Trials at a greasy groove with one acidic side chain

One glutamate gives this site its character: an acidic side chain at the rim of a groove lined mostly with leucine, alanine, valine and phenylalanine. The groove belongs to a ribonucleoside-diphosphate reductase from Micromonosporaceae, and the sequence shown may be only one domain of it. Enzymes of this family make the deoxyribonucleotides needed for DNA synthesis. Every structure and every outcome here is computed; none is a laboratory measurement.

Target sequence: MKIAESAVIRAVPRMRAGYTMEVRLGAETATLTAGALPDGRLGEVALRSGKHGSTLAGLTDAFSTAVTVALGHGAPLGVIAEELRGARFAPSGHTDDHEIATTSSVVDYVARRLTADFPLD

Starting binder, a 71-residue minibinder: EERRRRFAFEDDDALPPLLYLLFRLLRILYYYIRNNSKGSKHHPTGGASSSDAIRVVFRLYRDLYERFFDA

Predicted starting complex, target first:
């Protein structure tokens, strides 16, 4: 379910500059924050998954930092997303995102979600 | 007690896929840090704009290494 959909219906463009959403992937929940730059390009990513202190939580924190810094130094979203697509690891499986019914990993989901929402370059 | 800290690292093939992916992302990040500096042509040698990003890269690399390879 896209949490921000009702806000998009009634929001001015500035309120659509980014979002925070929750998604279920298999038995786990992940939180994705995506921040847009003024021109609409992706500028910030924060992915949280896994229990506090867990290896998954630590890795998704490192992932968020690496992607955000790369975007800030000119790495195109398309290049980042190609590296992420198809990755296979838990949590995976069915999602509650109607546009992305199944995914092979949380980063595969993120790649597909972000490339649908933001310009690739 | 069965706490989940099971990362006894026994085989090279046993690296968690996300960890391997993160190392690949760090290489992409480093590439763009360097190319973006060259893309501006006259990177100010007195400036520290790219050095902060490089420090993030090394910190992430060290944090990942310590989490999975600390011996």
């Amino acid at each position: 379910m896209k949490i921000a959909e009702s806000a998009v219906i009634r929001a001015v463009p500035r309120m659509r500059a980014g979002y925070t959403m929750e998604v279920r992937l298999g038995a786990e929940t992940a939180t994705l924050t995506a921040g847009a730059l003024p021109d609409g390009r992706l500028g910030e990513v924060a992915l949280r998954s896994g229990k506090h202190g867990s290896t998954l939580a630590g890795l998704t924190d490192a992932f968020s930092t690496a992607v955000t810094v790369a975007l800030g130094h000119g790495a195109p979203l398309g290049v980042i997303a190609e590296e992420l697509r198809g990755a296979r690891f838990a949590p995976s499986g069915h999602t509650d995102d109607h546009e992305i019914a199944t995914t092979s990993s949380v980063v595969d989901y993120v790649a597909r979600r972000l490339t649908a929402d933001f310009p690739l370059d | 007690e069965e706490r989940r800290r099971r990362f006894a690292f026994e085989d090279d093939d046993a690296l968690p896929p996300l960890l391997y992916l993160l190392f690949r992302l760090l290489r992409i990040l480093y590439y763009y840090i360097r190319n973006n500096s060259k893309g501006s042509k006259h990177h100010p040698t007195g400036g520290a704009s790219s050095s902060d990003a490089i420090r993030v890269v090394f910190r992430l690399y060290r944090d990942l290494y310590e989490r999975f390879f600390d011996a």

The glutamate is Glu83 of the target. In the starting model, the binder lays two helices on the site. Helix 1 does most of the work: its Arg24 forms a salt bridge with target Glu83, while Leu18, Leu21, Leu22, Leu25 and Leu29 cover the greasy surface between target Leu59 and Ala70. Further along, binder Tyr32 and Ile33 reach target His73 and the Gly74-Ala75-Pro76 loop. Helix 2 adds Leu60, against target Ala62, Thr65 and Ala66. This design is the first parent sequence.

Trial 1 makes p.Tyr32Val/p.Ser49Asp, one substitution late in helix 1 and one at the start of helix 2. The variant is inferior by the score. In the parent sequence, Tyr32 lies against target Gly74, Ala75 and Pro76, while Ser49 only grazes target His73. The variant's own placement is too uncertain for its contacts to be read. Valine is smaller than tyrosine and has no ring, so it probably covers less of that loop, though the pair does not show which substitution matters more. The parent sequence stays.

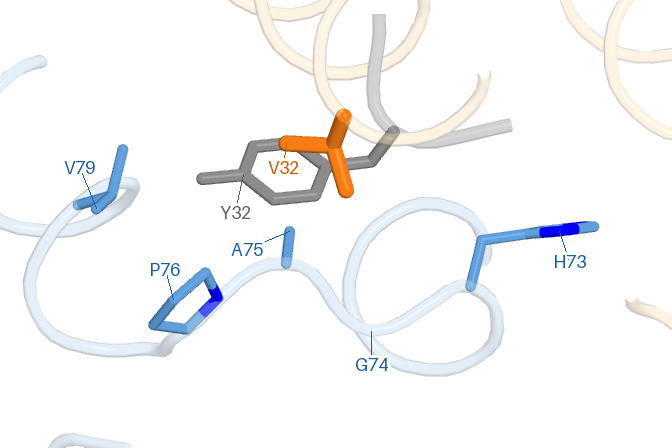
Binder p.Tyr32Val beside target His73, Gly74, Ala75, Pro76 and Val79, with the old side chain gray, the new one orange and the target's residues blue. In every panel, a dashed line is a polar contact in that particular model; the text goes by what most predictions agree on, which may be fewer bonds.

Trial 2 makes p.Leu22Asn/p.Leu25Trp in the middle of helix 1. Predicted binding is strongly reduced. Leu22 had been seated among target Leu59, Ala62 and Phe63, and Leu25 against target Phe63 and Leu84. Neither replacement can be placed with confidence. A likely reason is that asparagine brings a polar group to a greasy pocket while tryptophan brings much more bulk, but the two effects are not separated. The parent sequence is unchanged.

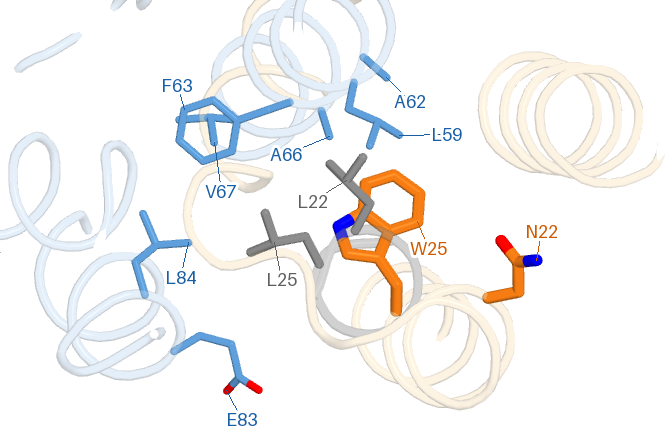
Binder p.Leu22Asn and p.Leu25Trp, laid onto the earlier design's pose, near target Leu59, Ala62, Phe63 and Leu84.

Trial 3 makes p.Pro17Gly/p.Leu60Arg, at the start of helix 1 and in helix 2. Together they are predicted to impair binding. Pro17 had rested on target Phe89, and Leu60 on target Ala62, Thr65 and Ala66; the variant gives no dependable view of either position. Arginine is charged where leucine was greasy, which may suit this alanine-rich patch poorly, although the loss of proline could also contribute. The parent sequence is kept.

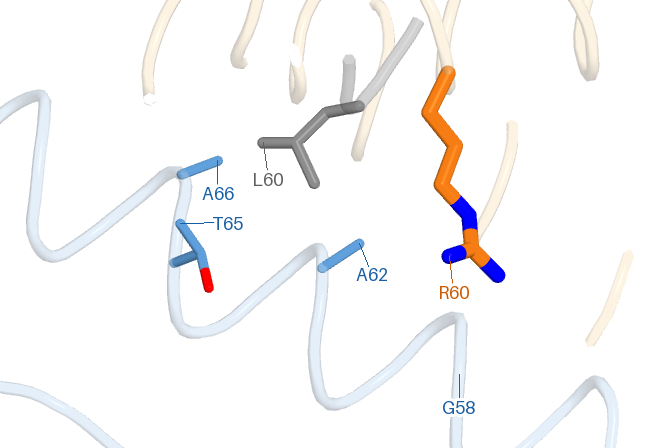
Binder p.Leu60Arg near target Gly58, Ala62, Thr65 and Ala66.

Trial 4 makes a single substitution, p.Ile33Gln, near the end of helix 1. It is inferior by the score. Ile33 had packed against target His73, and the model cannot say confidently where glutamine goes. Since nothing else changes, the loss belongs to this position; the polar side chain probably gives up greasy contact there. The parent sequence stands.

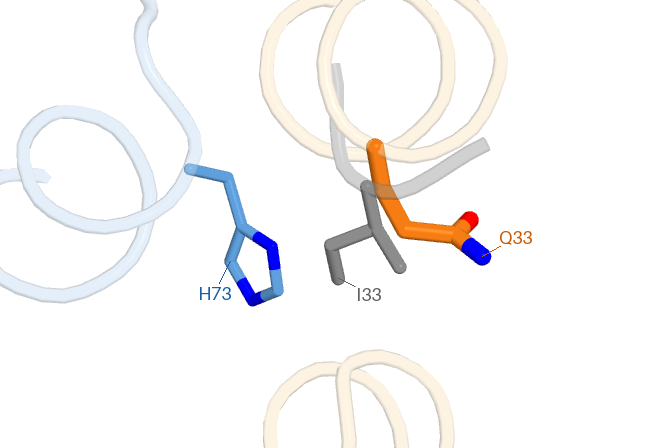
Binder p.Ile33Gln beside target His73.

Trial 5 makes p.Leu22Gly/p.Leu26Ile, again in the middle of helix 1. Predicted binding is reduced. Leu22 had filled the space by target Leu59, Ala62 and Phe63, whereas Leu26 had only brushed target Ala66. No reliable pose emerges for the pair. Glycine has no side chain to fill that space, which may account for much of the loss, but the isoleucine cannot be cleared. The parent sequence remains.

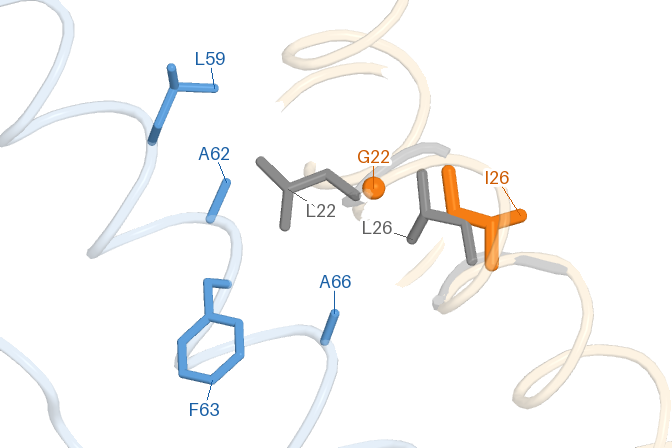
Binder p.Leu22Gly and p.Leu26Ile near target Leu59, Ala62, Phe63 and Ala66.

Trial 6 makes p.Val57Leu in helix 2. The variant is superior by the score. Val57 had no lasting contact with the target; Leu57 packs against target Ala66, and binder Leu29 now also reaches target Ala66 and Ile80. In exchange, Leu21 gives up target Glu83 and Val107, and Leu25 gives up target Leu84. The larger greasy side chain plausibly helps by reaching the alanine. Leu57 is carried forward into a new parent sequence.

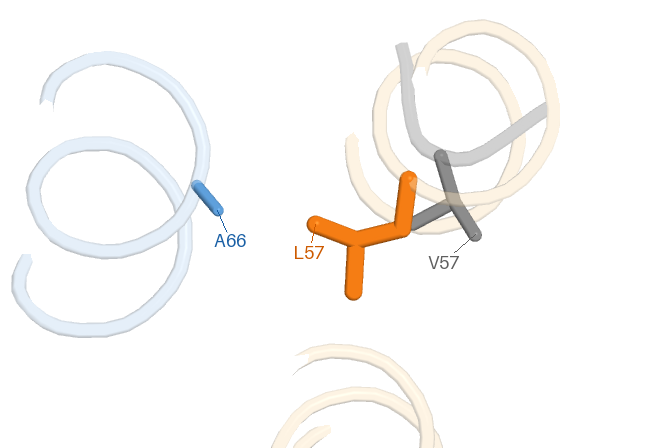
Binder p.Val57Leu beside target Ala66.

Trial 7 makes p.Leu21Ala/p.Asn36Phe, in the middle and at the end of helix 1. Predicted binding falls sharply. Leu21 had packed on target Leu84, and Asn36 had lightly touched target His73 and Gly74; the variant's contacts cannot be trusted. Alanine is much smaller than leucine and may leave space beside Leu84, but phenylalanine at 36 changes at the same time. The parent sequence keeps Leu21 and Asn36.

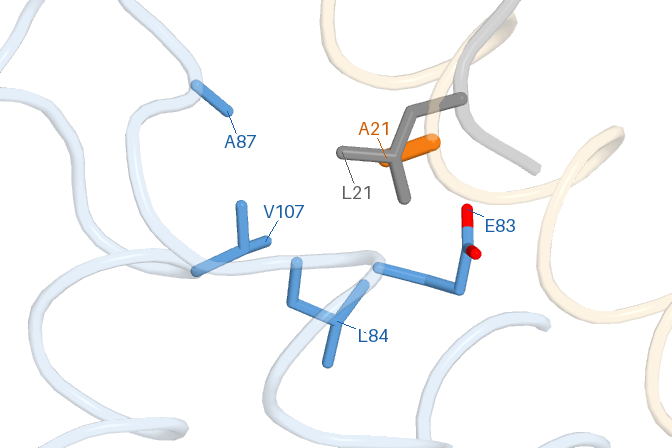
Binder p.Leu21Ala near target Glu83, Leu84, Ala87 and Val107.

Trial 8 makes p.Leu25Ala alone. It is far inferior by the score. Leu25 had packed against target Phe63, and the shortened side chain leaves the model without a confident pose. With one substitution there is no question of attribution: in this parent sequence, position 25 matters, probably because alanine is too small to cover the phenylalanine. Leu25 stays.

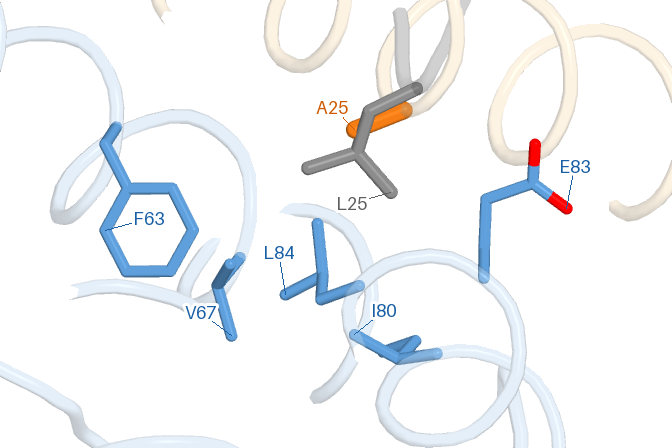
Binder p.Leu25Ala near target Phe63, Val67, Ile80, Glu83 and Leu84.

Trial 9 makes p.Leu21Ile/p.Ile28Tyr/p.Ile33Met, spread along helix 1. The set is predicted to impair binding. Ile21 moves its contact from target Leu84 to target Ala87; Tyr28 keeps target Glu83 and adds Val79; Met33 holds the same two neighbors as before, target Ala70 and His73. These contacts do not explain the drop, and the set does not reveal which member causes it. The parent sequence is retained.

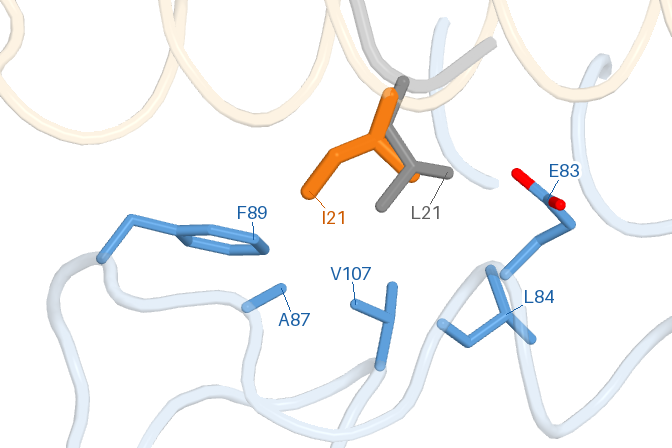
Binder p.Leu21Ile near target Glu83, Leu84, Ala87, Phe89 and Val107.

Trial 10 makes p.Glu10Leu in the loop before helix 1. Predicted binding is essentially unchanged. Glu10 had no stable target contact, while Leu10 packs on target Thr55. One added contact at the edge apparently brings little. The substitution is not carried forward.

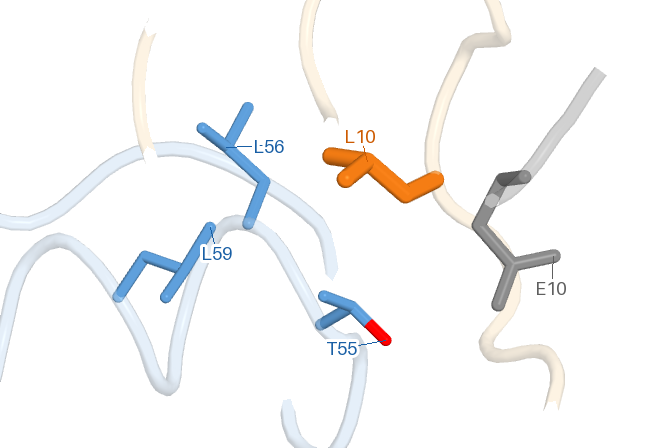
Binder p.Glu10Leu near target Thr55, Leu56 and Leu59, with the old binder laid onto the new pose.

Trial 11 makes p.Arg24Gln in helix 1. Predicted binding is greatly reduced. The side chain of Arg24 had formed both a salt bridge with target Glu83 and a hydrogen bond to that residue's backbone; glutamine has no confidently modelled position. Glutamine is neutral, so it cannot replace the salt bridge, which is the likeliest reason for the loss. Arg24 stays in the parent sequence.

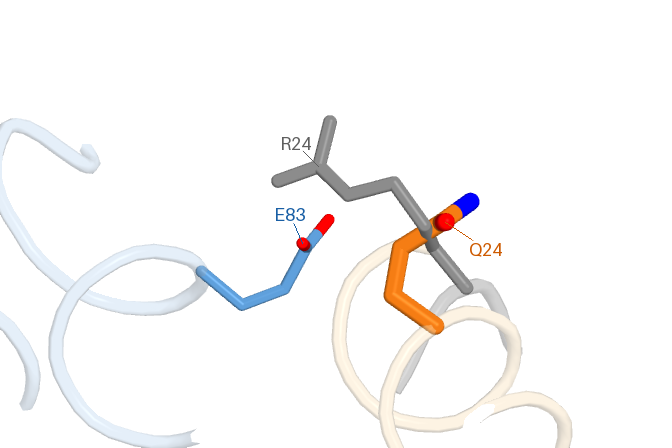
Binder p.Arg24Gln beside target Glu83.

Trial 12 makes p.Leu29Ala/p.Ile33Val, both in helix 1 and both reductions in size. The variant is superior by the score. Ala29 keeps target Ala70 but drops Ala66 and Ile80; Val33 keeps His73 but drops Ala70. Elsewhere, Leu15 gains target Leu59, and Leu21 regains Glu83 and Val107, while Val56 loses Val69 and Leu57 loses Ala66. Smaller side chains may let the helix settle better, though the credit cannot be divided. Both join the parent sequence.

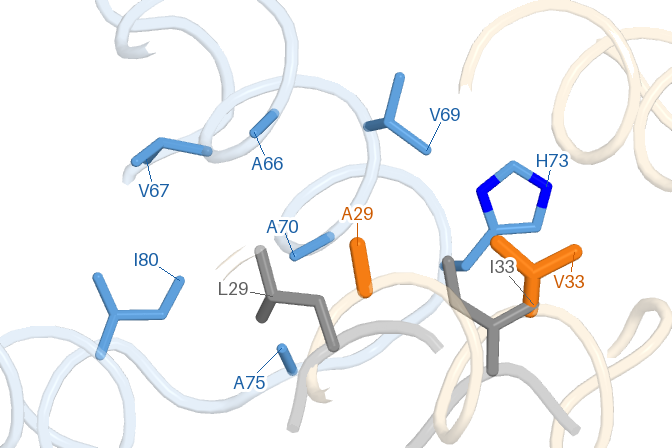
Binder p.Leu29Ala and p.Ile33Val near target Ala66, Val69, Ala70, His73 and Ile80.

Trial 13 makes p.Pro17Gly/p.Leu60Arg/p.Arg67Glu, the last of these in helix 2. Predicted binding is improved. Gly17 barely meets target Phe89, Arg60 leaves target Ala62 and Thr65, and Glu67 gives up Arg67's hydrogen bond to target Thr55. The binder shifts in the model: Leu25 gains target Val67, Leu26 gains Ala66 and Ile54 gains Val69, while Leu21 loses Glu83 and Leu22 loses Leu59 and Phe63. The direct losses do not explain the gain; the shift may. The first two substitutions scored worse in trial 3, but the parent sequence was different then and Arg67 was intact, so the cause of the reversal is open. All three are carried forward.

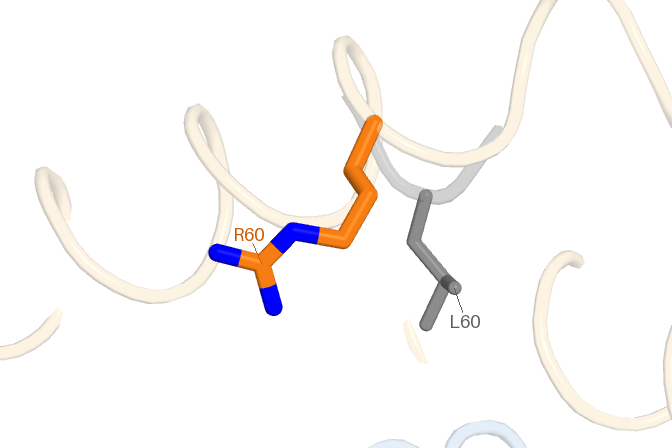
Binder p.Leu60Arg, with the old binder laid onto the new pose and no target residue close enough to be drawn.

Trial 14 makes p.Asn36Phe alone. The score is about level with the parent sequence. The side chain of Asn36 had made a hydrogen bond to the backbone of target His73; Phe36 only skims that residue, and the pose shifts. The lost hydrogen bond is evidently not decisive in the prediction. Asn36 is kept.

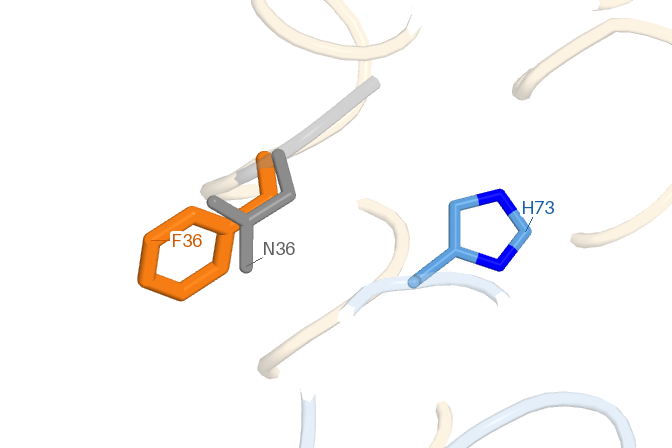
Binder p.Asn36Phe beside target His73.

Trial 15 makes p.Ala14Gln/p.Leu21Ala/p.Ile54Val. Predicted binding is about the same. Gln14 keeps target Phe89 and adds Leu56 and Pro91; Ala21 keeps Val107 but loses Phe89; Val54 has only a faint touch on Val69. The pose shifts, and the backbones of binder Phe7 and Phe9 gain hydrogen bonds with the backbone of target Arg88. Gains and losses may offset one another. The parent sequence remains.

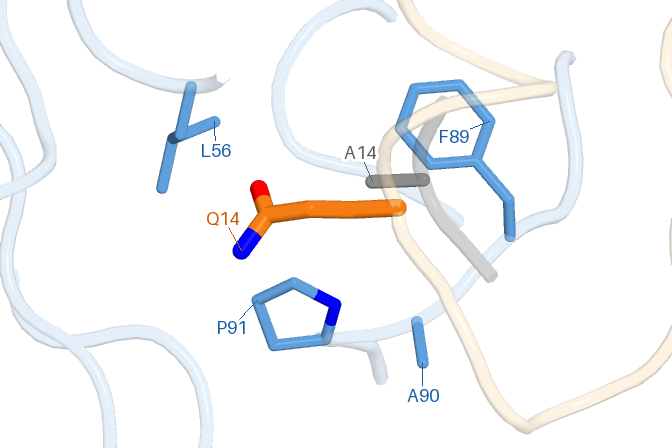
Binder p.Ala14Gln near target Leu56, Phe89, Ala90 and Pro91.

Trial 16 makes p.Leu25Ala/p.His42Pro/p.Pro44Arg, the latter two in the loop between the helices. The score barely moves. Ala25 keeps target Phe63 but loses Val67 and Leu84, and Pro42 loses His42's light touches on the target; Arg44, like Pro44, has no steady contact. The pose shifts, with Leu22 gaining Phe63 and Tyr61 gaining Ala62, which may compensate. The parent sequence is not replaced.

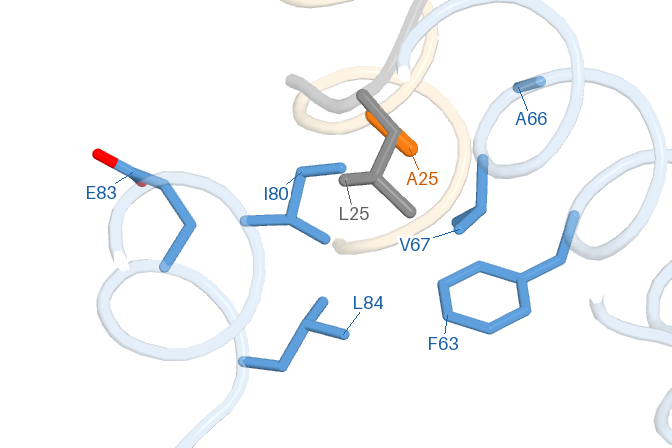
Binder p.Leu25Ala near target Phe63, Ala66, Val67, Ile80, Glu83 and Leu84.

The best design overall is the one from trial 13, carrying p.Pro17Gly/p.Leu29Ala/p.Ile33Val/p.Val57Leu/p.Leu60Arg/p.Arg67Glu. It is far superior to the starting design by the score, and its interface is modelled with confidence.

Final binder: EERRRRFAFEDDDALPGLLYLLFRLLRIAYYYVRNNSKGSKHHPTGGASSSDAIRVLFRRYRDLYEEFFDA

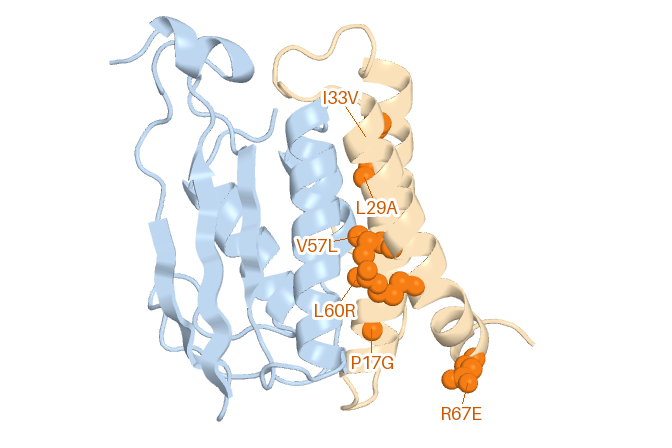
The whole final complex, with the target pale blue, the binder pale orange and the side chains that differ from the start shown as orange spheres.

What the predictions favor is a greasy helix with one well-placed positive charge. Arginine at binder position 24, paired with target Glu83, has the clearest support, since neutral glutamine alone costs a great deal. Leucine at 22 faces target Ala62, and both sets that replaced it, with asparagine or glycine, scored worse. Leucine at 25 covers target Phe63, Val67 and Leu84; alanine there was very costly alone, yet tolerated later alongside two loop substitutions. Leucine at 21 is a reasonable choice by target Phe89 and Val107, with similar doubt, because its replacements were always tested in company and one such set held level.

Near target Ala70 and His73, the predictions favor small or medium greasy side chains: alanine at 29 and valine at 33, supported as a pair. Glutamine at 33 is best avoided. Tyrosine at 32 suits the Gly74-Ala75-Pro76 loop, though its only test was a paired one. On helix 2, leucine at 57 is favored over valine and, in the final model, packs on target Ala62 and Thr65. Positions 10 and 36 look permissive. Positions 17 and 60 depend on their surroundings, so a substitution that fails in one parent sequence may merit another trial in a later one.